Researcher: What surface does the binder cover? The target is the secretion system C-terminal sorting domain-containing protein from a Zixibacteria bacterium.

Target: MKVANTSRPATEVIAERNGIIPSQFGLADAHPNPFNAQTNITFGMPTAGNVNLDIFNLMGQKVATLVNGNMEAGQHTVTWDAANFSSGIYFYKLTAGENTVTKRMALLK

Starting minibinder: DHKKKLIKALYSLIKKFAKLTYRKMKKKNNDEDYISEKDFEEFIKFFDEDPYDDMSEEEKLKIAKDMMSEVMAALKSQ

Computed backbone of the complex, before any changes:
Amino acid sequence: MKVANTSRPATEVIAERNGIIPSQFGLADAHPNPFNAQTNITFGMPTAGNVNLDIFNLMGQKVATLVNGNMEAGQHTVTWDAANFSSGIYFYKLTAGENTVTKRMALLK
Amino acid sequence: DHKKKLIKALYSLIKKFAKLTYRKMKKKNNDEDYISEKDFEEFIKFFDEDPYDDMSEEEKLKIAKDMMSEVMAALKSQ
Repeated sequence: MKVANTSRPATEVIAERNGIIPSQFGLADAHPNPFNAQTNITFGMPTAGNVNLDIFNLMGQKVATLVNGNMEAGQHTVTWDAANFSSGIYFYKLTAGENTVTKRMALLK
Repeated sequence: DHKKKLIKALYSLIKKFAKLTYRKMKKKNNDEDYISEKDFEEFIKFFDEDPYDDMSEEEKLKIAKDMMSEVMAALKSQ
């Protein structure tokens, strides 16, 4: 299974889904949240396809792309290392085809 | 109650300045670097709510202070 098809896949968790394929496209709350430096973002792919996961600051500016590429069906977890970012509310947006989900998380240093 | 009222006022101000900064920055920069206006409108609704019940009032103030500083710095650079 490809974990990610991006220019920087090295930070992704390599954990496999033990035979569970989500019935729906979904984006979980970041964990931990609030977080001090790092957090994990988990999303579910009911079928394989292209997916994009971006991080935005409170002014709507993109500050990171964690996933951009084809992902297999299953659950996927990626890590955001926010050590060099300011405390604040950040938004992460998952896009697959016409489906989009946006959630928020709090960085508290 | 002082802290609750202060927190609410700060989050309302942060929302106002974040919206202004978004509009100015989006005009000056590539649309690809910014969230769509539709998604931004959904995102900014957070500032009308307080979904982080697990955070203390002190933690909410710390985050608000840092967010305000960041927004004001961005506006100044515009």

Modeller: It covers hydrophobic strand residues, including target F56, I89 and F91, and the neighbouring L58–G60 loop. All structures and binding outcomes here are computed, not measured. Each trial edits the best design so far.

Researcher: What should D33F+Y52D+E70W do? Binder D33 hydrogen-bonds through its backbone to target K62, Y52 touches target I89 and A106, and E70 meets target M59.

Modeller: It is expected to diminish binding. F33 keeps the backbone bond and W70 spreads across target N57–M59 and S86, but D52 only grazes target R104. The edits' separate effects are unclear.

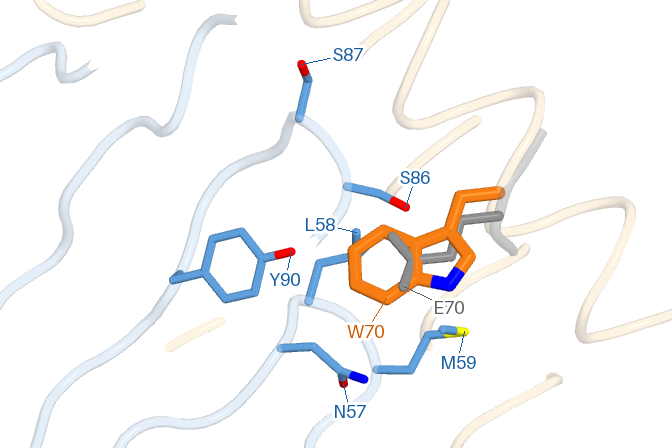
E70W near target N57–M59 and S86, with the old side chain gray, the new orange and target residues blue. Only one of the repeated predictions is pictured each time, with dashes for its possible hydrogen bonds; the discussion ignores those that don't recur across predictions.

Researcher: Can Y22F+F40E+F47L+E49R out-bind the start? Binder Y22 and F40 cover target M59 and G60, F47 grazes target L58, and E49 has no steady partner.

Modeller: No, it is predicted to fall far short. E40 loses its contacts and R49 approaches target R104. Lost hydrophobic cover and charge repulsion probably both hurt.

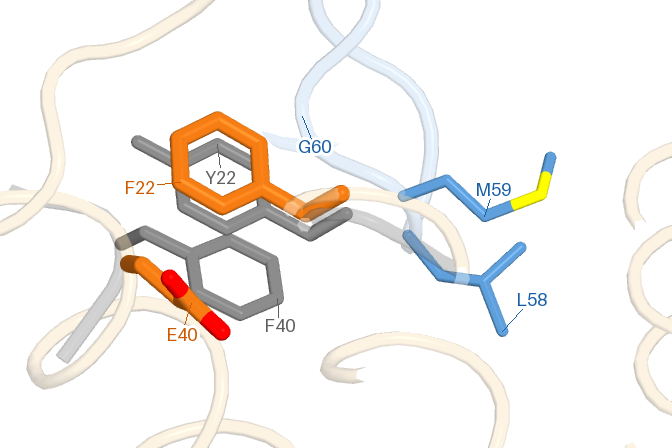
Y22F and F40E beside target L58, M59 and G60.

Researcher: How well does it bind after I35V+F43I+E59Q? Binder I35 touches target F56 and G60, F43 target L58 and F91, and E59 target L108.

Modeller: Less well, the model predicts. V35 and Q59 keep their partners, but I43 loses target L58 and binder Y52 leaves target I89, perhaps loosening the interface.

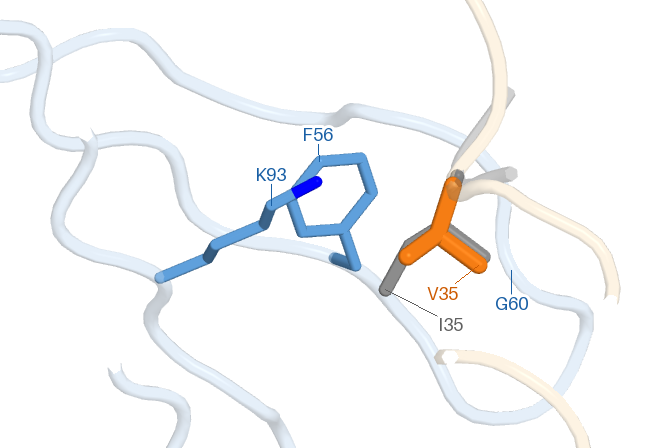
I35V near target F56 and G60.

Researcher: Which way does D33N+I35A+F46L move binding? Binder D33 and I35 make backbone bonds to target K62 and G60, and F46 lies against target I89 and R104.

Modeller: Upward in the prediction, so these edits carry forward. Both backbone bonds survive, L46 settles against target F91, T102 and K103, and binder F43 reaches target F56. Smaller side chains may let the second helix seat better.

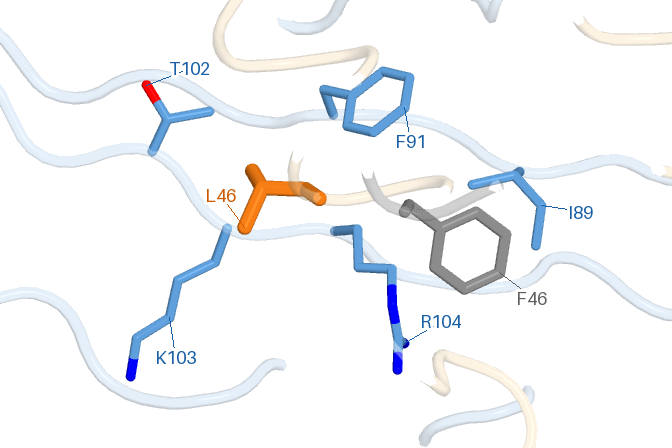
F46L among target I89, F91 and T102–R104.

Researcher: What about D1S+L6K+A18S+Y52D? Binder D1 and L6 lack steady contacts, A18 touches target L58, and Y52 target I89.

Modeller: Little effect is expected, so the edits are dropped. S18 adds target M59, while D52 only brushes target N33 and A106. The tyrosine seems dispensable here, unless the edits offset each other.

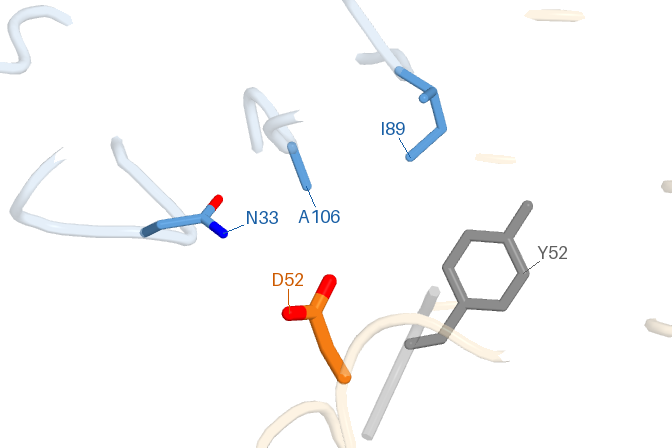
Y52D near target N33, I89 and A106.

Researcher: Can A35G+L46E+Y52I+K62Q beat the best design so far? Binder A35 touches target F56 and G60, L46 target F91, T102 and K103, Y52 target I89, and K62 target L108.

Modeller: No, its predicted binding is weaker. G35 keeps only its backbone bond, and E46 puts a charge against target F91. Both plausibly cost hydrophobic contact.

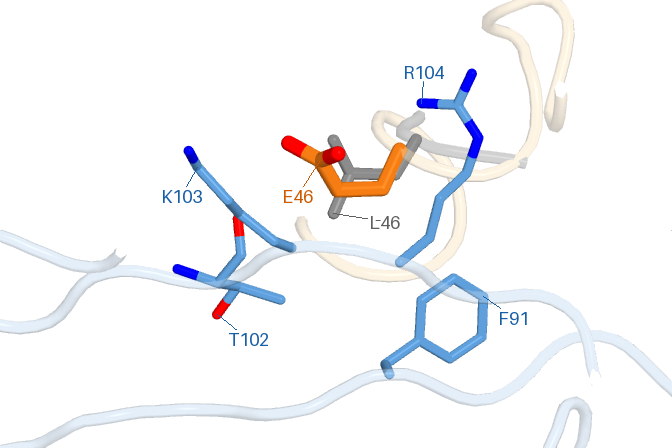
L46E beside target F91 and T102–R104.

Researcher: How does Y34R+F43I+D50G+E59Q fare? Binder Y34 touches target G60 and Q61, F43 target F56, G60, F91 and T102, and E59 target L108. Binder D50 makes a backbone bond to target R104.

Modeller: It is predicted to bind better and becomes the best design so far. I43 fits against target F56, L58 and F91, G50 keeps the backbone bond, and R34 makes little contact. F43I and E59Q were also in a losing trial, so their surroundings may matter.

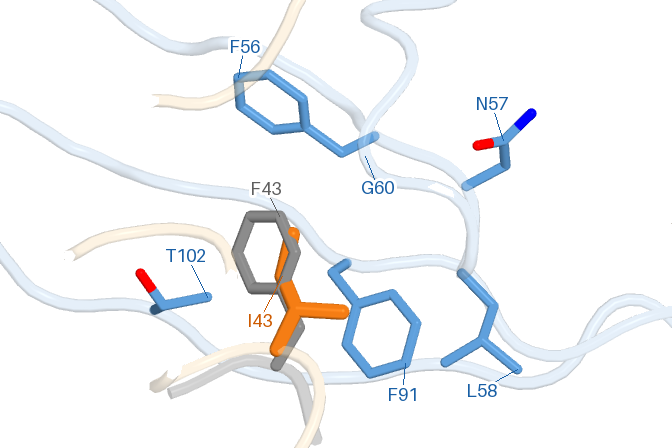
F43I among target F56, L58 and F91.

Researcher: Which direction for A35N+K62M+A74D? Binder A35 touches target F56 and G60, K62 target L108, and A74 target M59.

Modeller: Downward, by prediction. Those contacts persist, but N35 and D74 set polar groups against nonpolar side chains, a possible penalty.

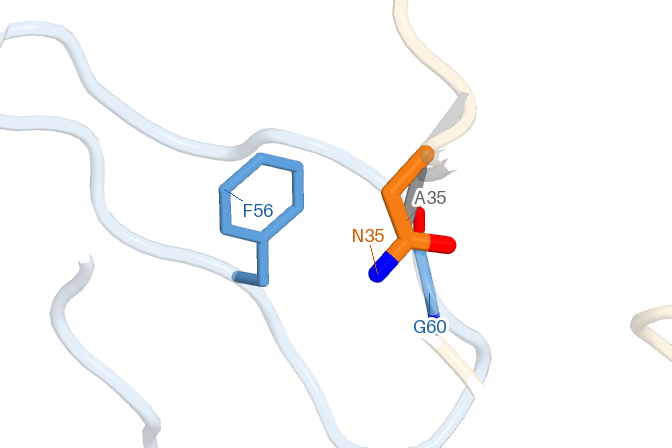
A35N beside target F56 and G60.

Researcher: What is expected of L46G+E49D+D66E? Binder L46 rests against target F91, T102 and K103, E49 grazes target R104, and D66 hydrogen-bonds to target S87.

Modeller: Diminished binding. E66 adds a bond to the backbone of target S87, but G46 keeps only a backbone bond to target R104. Emptying the leucine's space is the likely cost.

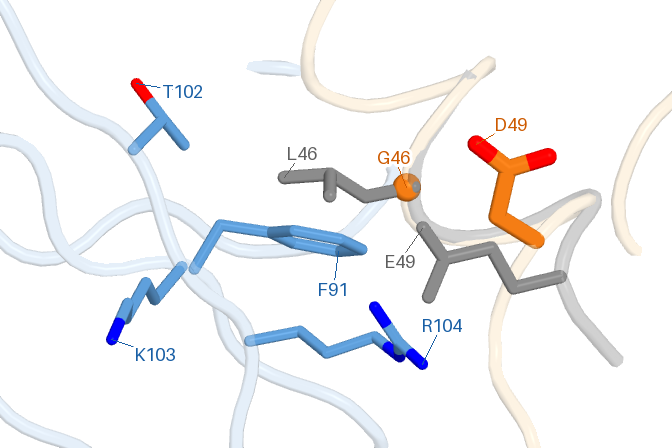
L46G and E49D near target F91 and T102–R104.

Researcher: Can E32Y+L46Y+E70S+V71Y do better? Binder E32 grazes target K62, L46 sits by target F91, and E70 and V71 flank target M59, with E70 also bonding to target S86.

Modeller: No, the prediction is far worse. Y46 loses target K103, S70 loses target M59, and binder Y52 loses its bonds to target R104. The rings at 46 and 71 may be too bulky.

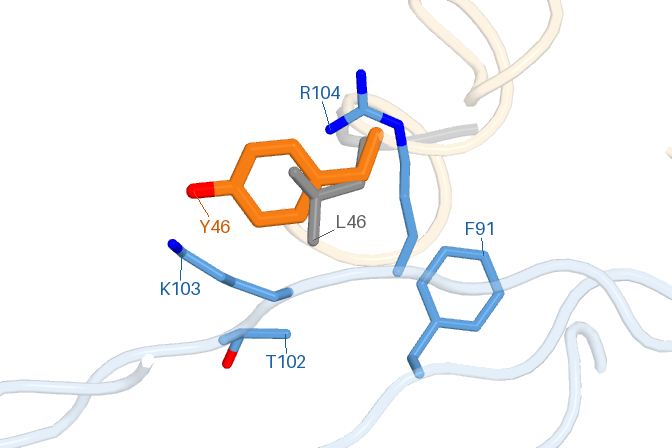
L46Y beside target F91 and T102–R104.

Researcher: And after I43F+L46V+Y52F+E70Y? Binder I43 and L46 share target F91, Y52 hydrogen-bonds to target R104 and M105, and E70 to target S86.

Modeller: Predicted binding is much weaker. F43 loses target L58, V46 loses target T102 and K103, and F52 makes no hydrogen bonds. Y70 bonds to target N57 instead. A poorer fit around target F91 may contribute.

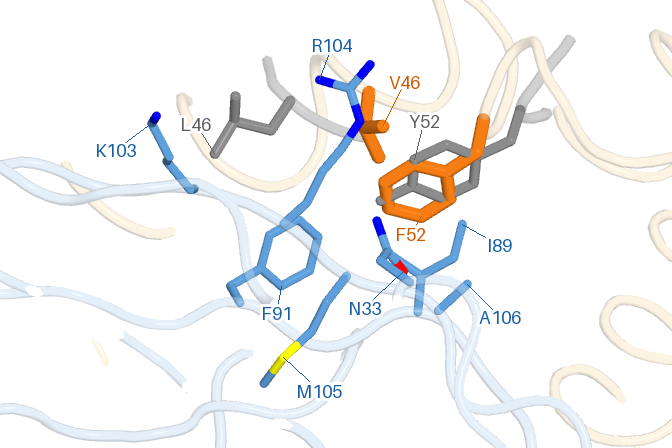
Y52F and L46V near target I89, F91 and R104–A106.

Researcher: Where does I14L+R34F+M67Y take binding? Binder I14 grazes target L58, R34 grazes target F56 and G60, and M67 nestles against target L58, G88 and I89.

Modeller: Downward in the model, although Y67 keeps those partners and bonds to the backbone of target L58 and I89. Flexible methionine may fit better than a rigid ring.

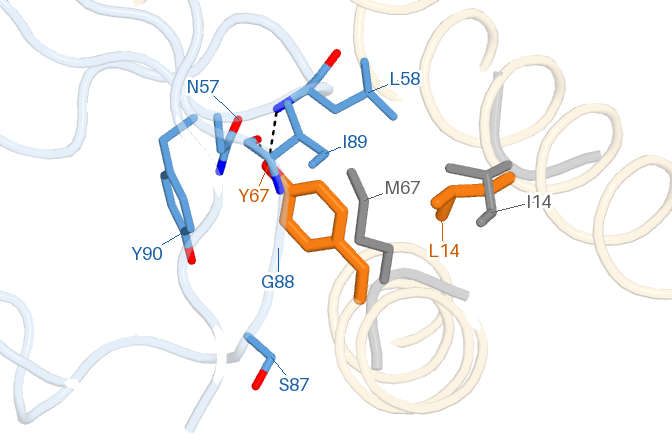
M67Y and I14L near target L58, G88 and I89.

Researcher: What should D39P+F40L+I43H+I63P do? Binder D39 forms a salt bridge with target K93, F40 covers target M59 and G60, I43 meets target F56, L58 and F91, and I63 target G88, I89 and L108.

Modeller: It is expected to diminish binding greatly. P39 and L40 have no steady contacts, H43 loses target L58, and P63 loses target G88 and I89. The prolines may also distort their helices.

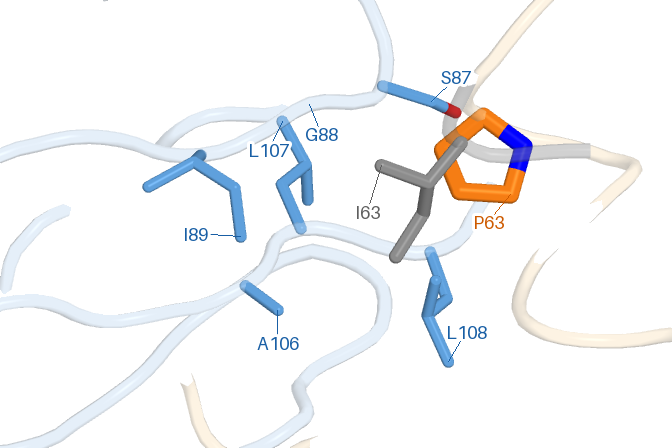
I63P near target S87–I89 and L108.

Researcher: Can I14V+E32Q+M67Y come out ahead? Binder I14 and E32 only brush target L58 and K62, while M67 touches target L58, G88 and I89.

Modeller: No, it is predicted to fall short. Y67 again bonds to the target backbone, and binder Y52 again loses a bond to target R104. Losing with different companions makes M67Y suspect, though it is never tested alone.

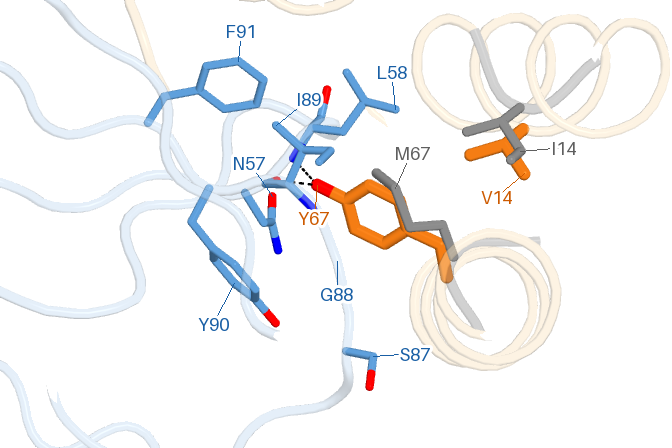
M67Y and I14V near target L58, G88 and I89.

Researcher: How well does F47D+E49I+G50K bind? Binder F47 touches target L58, I89 and F91, E49 grazes target R104, and G50 makes a backbone bond to it.

Modeller: Less well, by prediction. I49 reaches target L58, but D47 leaves the hydrophobic patch and binder L46 loses its packing. Aspartate probably cannot replace the ring there.

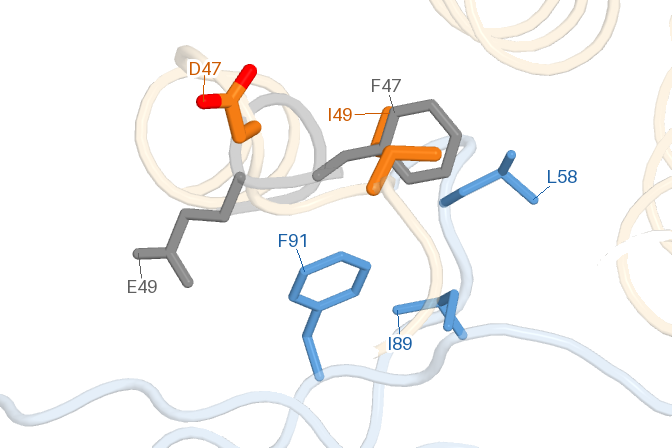
F47D and E49I near target L58, I89 and F91, with the old binder laid onto the new pose.

Researcher: Which way for A18I+N33Q+L46F? Binder A18 touches target L58 and M59, N33 makes a backbone bond to target K62, and L46 meets target F91, T102 and K103.

Modeller: Sharply downward in the prediction. F46 swaps target T102 and K103 for I89 and R104, while I18 and binder F40 lose target M59. Extra bulk may push the helices out of place.

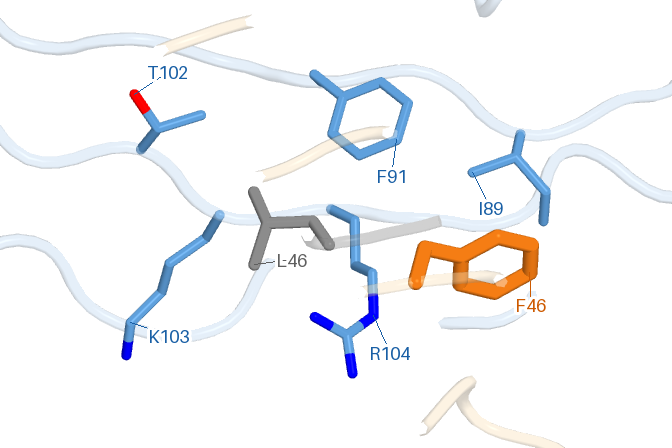
L46F among target I89, F91 and T102–R104.

Researcher: What is expected of A9M+F47Y+Y52D+Q59E? Binder A9 has no steady contact, F47 touches target L58, I89 and F91, Y52 target I89 and R104–A106, and Q59 target L108.

Modeller: About the same binding, so the best design so far stands. Y47 keeps the ring's contacts. D52 bonds to target N33 and forms a salt bridge with target R104, perhaps compensating for the lost tyrosine.

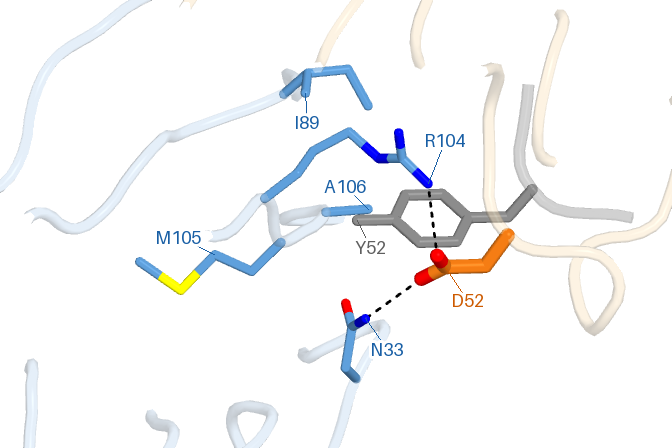
Y52D near target N33, I89 and R104–A106.

Researcher: Which design is best overall?

Modeller: The one carrying D33N+Y34R+I35A+F43I+F46L+D50G+E59Q. It is predicted to bind far better than the start, with a confidently modelled interface.

Final design: DHKKKLIKALYSLIKKFAKLTYRKMKKKNNDENRASEKDFEEIIKLFDEGPYDDMSEEQKLKIAKDMMSEVMAALKSQ

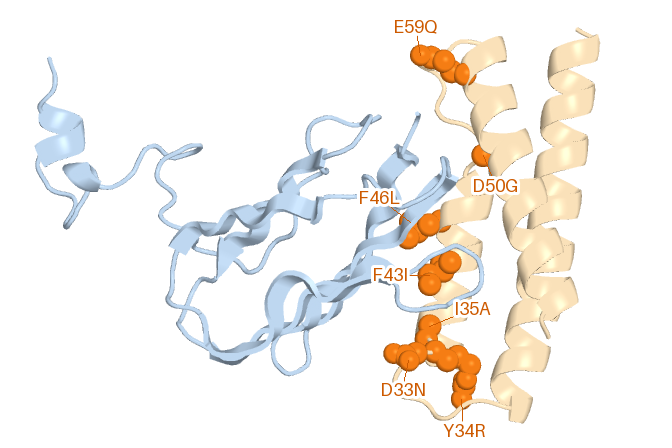
The final complex, with the target pale blue, the binder pale orange and changed side chains as orange spheres.

Researcher: What does this target want from a binder?

Modeller: The predictions favor closely fitted hydrophobic side chains over target F56, L58, M59, I89 and F91. On the binder, that means leucine at 46, isoleucine at 43 and 63, aromatics at 40 and 47, methionine at 67 and a small nonpolar residue at 35.

Around that core, they favor keeping backbone bonds from binder 33, 35, 46 and 50, and pairing binder D39 with target K93, D66 with target S87 and E70 with target S86. Binder 52 appears to accept tyrosine or aspartate.

They disfavor charges on the hydrophobic patch, positive charge at binder 49 near target R104, helix prolines, tyrosine at 67 and every tested replacement of binder L46. Because edits always come in groups, each preference is an inference.